The binder covers a patch of strands and neighbouring loops on a DUF1850 domain-containing protein from Betaproteobacteria, a surface that mixes aromatic rings with acidic and polar side chains. The binder itself is a helical miniprotein of 93 residues.

Target sequence, possibly one domain of the protein: MDICFSLVVGAALVARLPSPVTLSWRHSVEHVLIEEEWTASRQGLAMVSSSTDGLGAGIDIPDDARLVANRWTFRPALAPQAQVQLANSRFALGYAVCWPGGCAQLVDLAGGWDRAVRMALCDEDADGLAMPGARSVVYSRPEFHGSQRFR

Starting binder: GRTRAERREALRRRLVRLLRAAREALGIENKRDKRQLDQAISIIEYNDDAVDALLEEADKSPEAAVDFFEQNFLAGPDQPVTREQLLEIFAQQ

Structure prediction before any mutation:
Amino acid sequence: MDICFSLVVGAALVARLPSPVTLSWRHSVEHVLIEEEWTASRQGLAMVSSSTDGLGAGIDIPDDARLVANRWTFRPALAPQAQVQLANSRFALGYAVCWPGGCAQLVDLAGGWDRAVRMALCDEDADGLAMPGARSVVYSRPEFHGSQRFR
Amino acid sequence: GRTRAERREALRRRLVRLLRAAREALGIENKRDKRQLDQAISIIEYNDDAVDALLEEADKSPEAAVDFFEQNFLAGPDQPVTREQLLEIFAQQ
């Protein structure tokens, strides 16, 4: 079951990726790398794993978290979601999106900054659309893009 | 009339106060939303360009500023900050 990424404004499909998908982002204050593994099922999108390479203000982990390869790893208590909005702000460091076949930066999938992206289960009608920008899946090792303030 | 710098600092304080109150209201099951709010708070606290961009939208209308804020600073499955709360803040600009 695939995960679809579309622009919040206008609903244009920008990527269709196989499950699972890993979202990675760096916290702007603590500078820790946060990774979230998401899967698609009939119940919706589930975050099946979360990990961080450090602790700090605003980074809470449960008591049952385990240290795996220098990352604090746990199974989140978050219920399955119908959709997840991802901020794609030029003022933030951005998201990397990884799937079994590769990785891309969310800003590249969206065709630019300041274009919020919705992650959701795919539907049949989305596959039938010509996908302007949806073919922007980039197979490369992602690096975190900073806004102009992160050089 | 206040200066632009004074307007920036006033907007920053009001937004951070609102966002921190929303963060404090979230339960333990909302850890992802807490992380997203902390990132938004950090940007608003430390990035003058972000607050200036919000002021530019507020100069157009409170609704434009709220639209920009919701798309750029709020993420996650639930949004603990309401559109009405944001409209009130941006209407003061």

Every structure here comes from a model, and every effect on binding is predicted from those structures rather than measured. Each variant adds one binder mutation to the best design so far.

## Ala50→Asp

Ala50, in the binder's third helix, rests against target Phe91. Does Ala50→Asp improve binding over the starting design?

Prediction: No, binding declines sharply.

The binder can no longer be placed reliably on the target. A carboxylate is probably a poor substitute for a methyl group beside an aromatic ring.

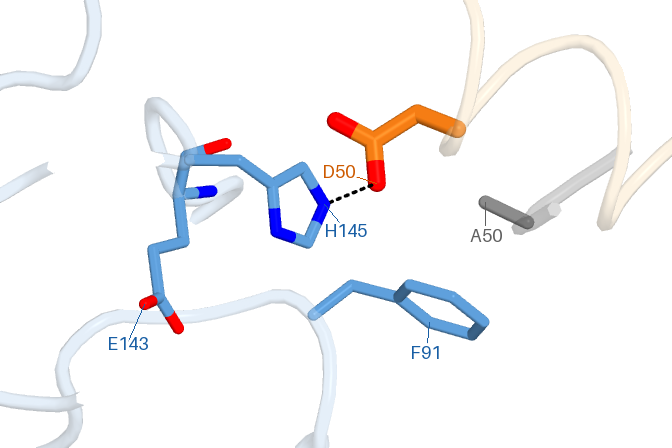
Ala50→Asp, with the old side chain in gray, the new one in orange, and target Phe91, Glu143 and His145 in blue. In every panel, a dashed line is a polar contact in that particular model; the text counts only contacts that most of the models share.

## Asn72→Lys

Asn72, in the binder's fourth helix, lies against target Ser89 and Asp114. How would Asn72→Lys change the interaction?

Prediction: It would weaken it greatly.

Lysine might seem a natural partner for Asp114, but no dependable binding arrangement emerges. The long side chain may not fit where the compact amide does.

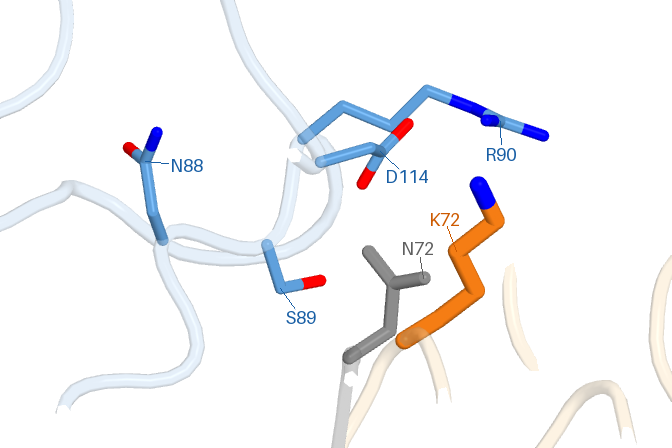
Asn72→Lys with target Asn88, Ser89, Arg90 and Asp114.

## Ala50→Lys

Back at the binder alanine that meets target Phe91, is Ala50→Lys favourable or unfavourable for binding?

Prediction: Strongly unfavourable.

The binder's placement is again uncertain. Both charges fare badly here, which suggests that the trouble is size or polarity, whatever the sign.

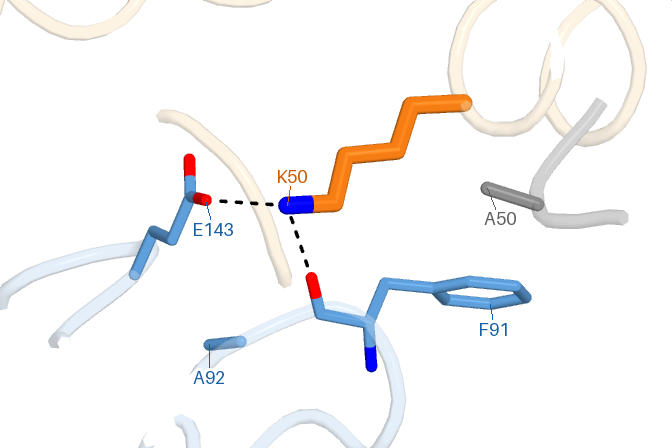
Ala50→Lys with target Phe91, Ala92 and Glu143.

## Gln71→Glu

Gln71, in the binder's fourth helix, only grazes target Val9, Ala87, Asn88 and Ala116. How does Gln71→Glu fare against the best design so far?

Prediction: It fares worse.

The modelled complex is too uncertain to show why. Glutamate keeps the shape but adds charge and cannot donate a hydrogen bond, and either change could matter.

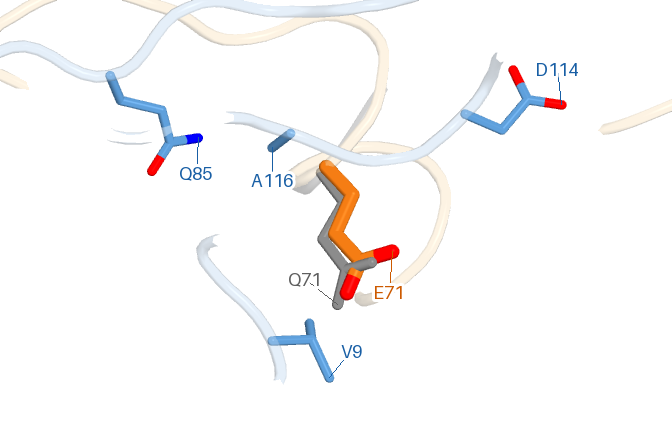
Gln71→Glu with target Val9, Gln85, Asp114 and Ala116.

## Ala50→Ser

Ala50→Ser adds just a hydroxyl to the binder methyl that touches target Phe91. Does this version bind better?

Prediction: No, binding falls steeply.

Even this small change leaves the binder without a well-defined position. Taken with aspartate and lysine, serine suggests that the spot needs a small, nonpolar side chain.

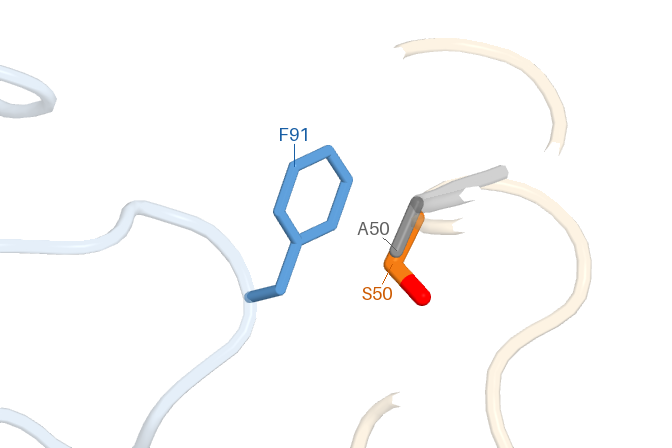
Ala50→Ser with target Phe91.

## Phe68→Glu

Phe68, in the binder's fourth helix, also presses against target Phe91. What would Phe68→Glu do to the interaction?

Prediction: It would weaken it.

There is no trustworthy geometry to inspect, but trading a ring for a charge likely removes part of the greasy enclosure around Phe91.

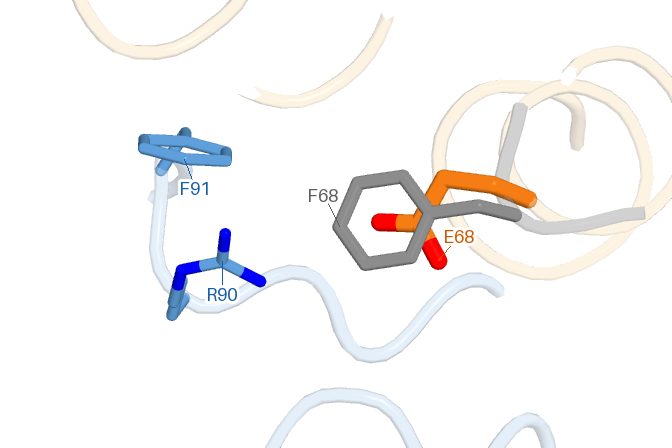
Phe68→Glu with target Arg90 and Phe91.

## Arg32→Asp

Arg32, in the binder's second helix, forms a salt bridge with target Glu36 and lies against target Trp38 and Met47. Does Arg32→Asp favour or disfavour binding?

Prediction: It disfavours binding.

The aspartate merely brushes target Val84. The binder shifts, losing hydrogen bonds to target Ser28 and Ser50, although its Lys34 gains a salt bridge with target Asp60. A short acid probably can neither pair with Glu36 nor cover Trp38.

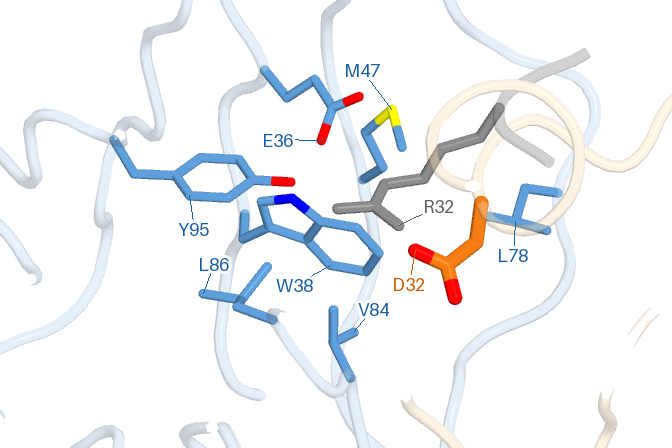
Arg32→Asp with target residues including Glu36, Trp38, Met47 and Val84.

## Leu74→Glu

Leu74, in a binder loop, hydrogen-bonds through its backbone to target Gln85. How does Leu74→Glu compare with the best design so far, still the starting one?

Prediction: It fares better, and the mutation is carried forward.

Glu74 keeps the same backbone bond. Binder Arg32 gains a hydrogen bond to target Tyr95, and binder Gln71 one to the backbone of target Ala116, while the bond to target Ser28 is lost. With no new contact from the glutamate itself, the benefit may be indirect.

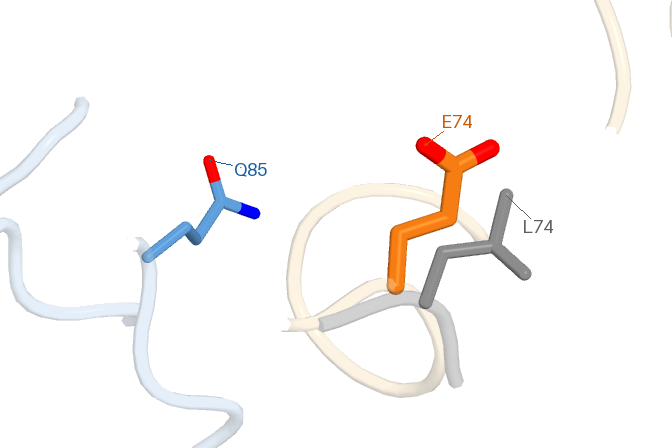
Leu74→Glu with target Gln85.

## Ala75→Val

Next along the binder loop, Ala75 lightly touches target Gln85, Ala87 and Tyr95. Does adding Ala75→Val improve on the Glu74 design?

Prediction: No, binding declines.

The binder moves, and the valine skims target Tyr139 and Ser140 instead. Its branched side chain may be too bulky for the loop's earlier seat.

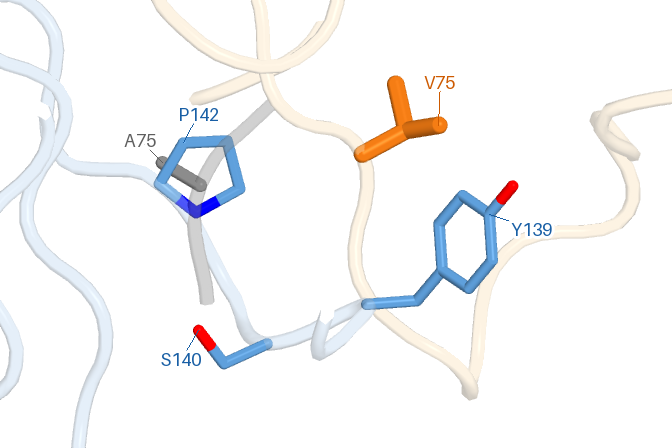
Ala75→Val with target Tyr139, Ser140 and Pro142, the old binder laid onto the new pose.

## Lys31→Ile

Lys31, in the binder's second helix, leans on target Asp60. How would Lys31→Ile alter the interaction?

Prediction: It would strengthen it greatly, and the mutation joins Leu74→Glu in the best design so far.

Ile31 settles against target Phe74, a good match for a hydrocarbon side chain. Target Asp60 finds other partners: binder Arg23 forms a salt bridge with it, and binder Ile28 nestles against it and target Ile61. These gains appear to outweigh lost contacts, including those with target Met47 and Ala116.

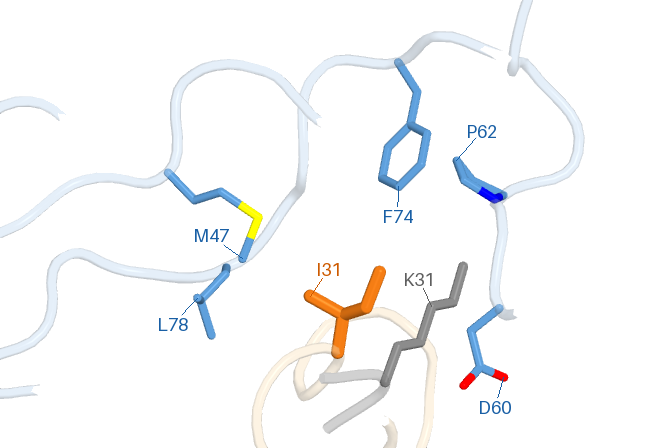
Lys31→Ile with target Met47, Asp60, Pro62, Phe74 and Leu78.

## Arg32→Ser

Binder Arg32 now pairs with target Glu36, lies along target Trp38 and Val84, and hydrogen-bonds to target Tyr95. Is Arg32→Ser favourable or unfavourable?

Prediction: Highly unfavourable.

Serine manages a hydrogen bond to Glu36, but the binder shifts and loses contacts with target Trp25, His27 and Asp60. Since a neutral replacement suffers as well as an acidic one, arginine's reach and positive charge probably both contribute.

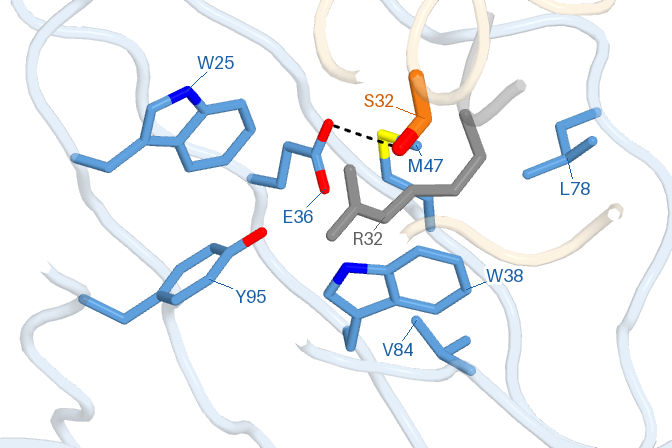
Arg32→Ser with target residues including Trp25, Glu36, Trp38, Val84 and Tyr95.

## Arg23→Asn

Arg23, in the binder's first helix, makes the salt bridge with target Asp60. How does the Arg23→Asn variant fare?

Prediction: About equally, so arginine stays.

Asparagine makes no lasting contact with the target. The bridge seems dispensable, perhaps because water competes well for charges at a protein surface.

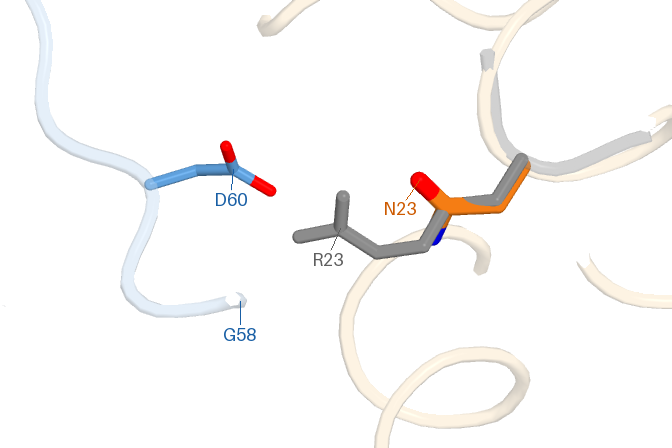
Arg23→Asn with target Gly58 and Asp60.

## Asn30→Arg

Asn30 sits in a binder loop with no regular partner on the target. Does Asn30→Arg improve binding?

Prediction: No, binding is on a par, and the mutation is not kept.

The arginine just reaches target Leu78, and binder Asn72 comes to rest against target Ser89. Neither contact appears to add much.

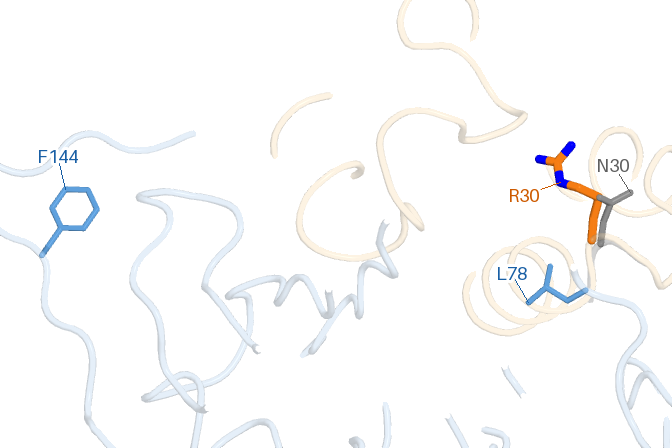
Asn30→Arg with target Leu78 and Phe144.

## Asp78→Glu

Asp78, another binder loop residue, has no consistent contact with the target. How would Asp78→Glu change the interaction?

Prediction: It likely wouldn't change it, and aspartate remains.

The longer acid still finds no stable partner, which would explain the lack of effect.

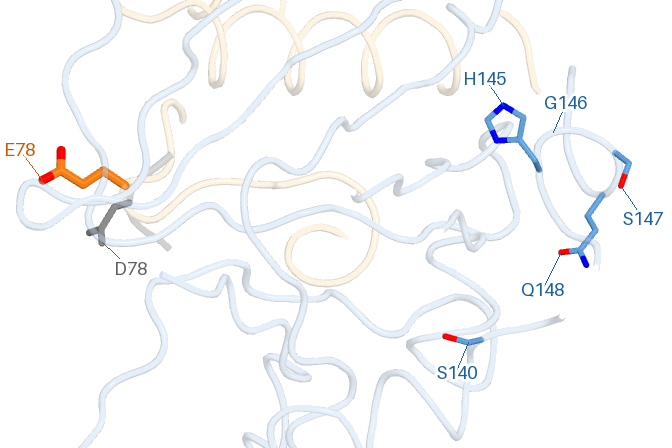
Asp78→Glu with target Ser140, His145, Gly146, Ser147 and Gln148.

## Asp67→Asn

Asp67, in the binder's fourth helix, does not steadily engage the target either. Is Asp67→Asn good or bad for binding?

Prediction: Neither; it looks neutral and is not adopted.

The amide is just as disengaged, so this charge probably matters little to the interface.

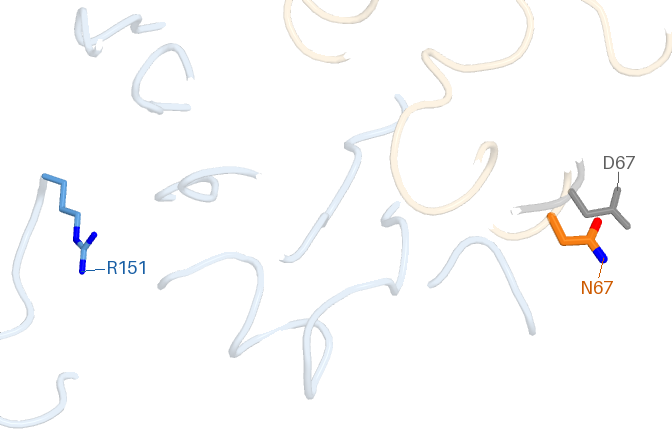
Asp67→Asn with target Arg151.

## Asp78→Lys

Asp78→Lys reverses the charge at a binder loop position with no settled target contact. How does it fare against the best design so far?

Prediction: It fares about equally, and the design stays as it is.

Lysine picks up no persistent contact. With either charge tolerated, the position seems to lie outside the working interface.

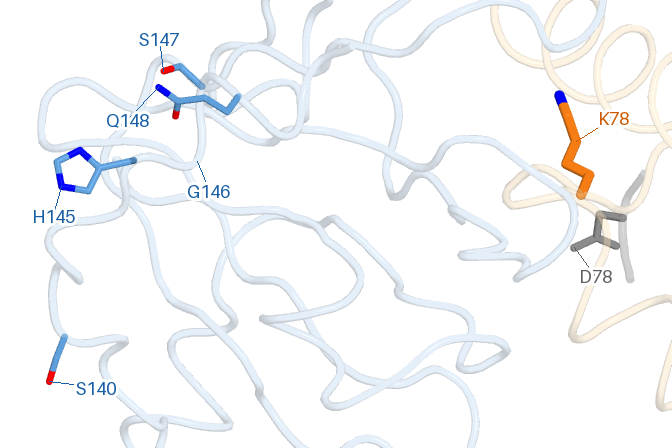
Asp78→Lys with target Ser140, His145, Gly146, Ser147 and Gln148.

## What this target wants

The best design overall is Lys31→Ile + Leu74→Glu. It is predicted to bind far better than the start, and its interface is modelled with confidence.

Final binder: GRTRAERREALRRRLVRLLRAAREALGIENIRDKRQLDQAISIIEYNDDAVDALLEEADKSPEAAVDFFEQNFEAGPDQPVTREQLLEIFAQQ

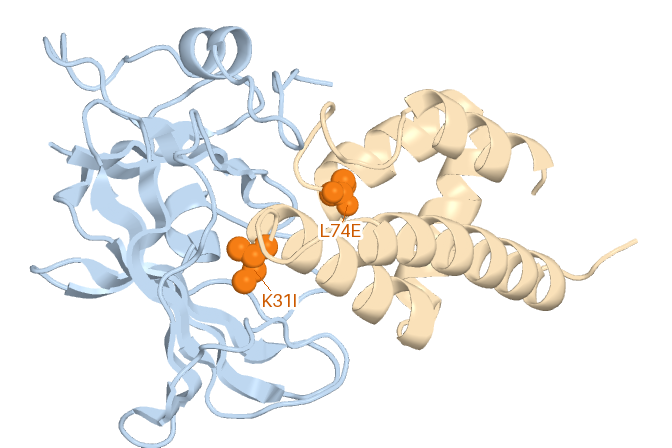
The whole final complex, with the target in pale blue, the binder in pale orange, and the side chains from Lys31→Ile + Leu74→Glu as orange spheres.

The predictions favour a nonpolar cradle for target Phe91, built from binder Ile43, Ala50, Ala53, Phe68 and Phe73. Alanine beats every replacement tried at position 50, though larger nonpolar residues are untested, and position 68 prefers its ring to an acid. Nearby, binder Gln71 and Asn72 do better than their charged substitutes.

On the binder's second helix, they favour a hydrophobic residue at 31 for target Phe74, and a long, positive arginine at 32 for target Glu36, Trp38 and Tyr95. In the loop after the fourth helix, glutamate is preferred to leucine at 74, for reasons the contacts leave unclear, and alanine to valine at 75.

The mutations tried at binder positions 23, 30, 67 and 78 make little predicted difference. What the predictions warn against is polarity or charge beside target Phe91, a lysine at binder position 72, and a short side chain in place of binder Arg32.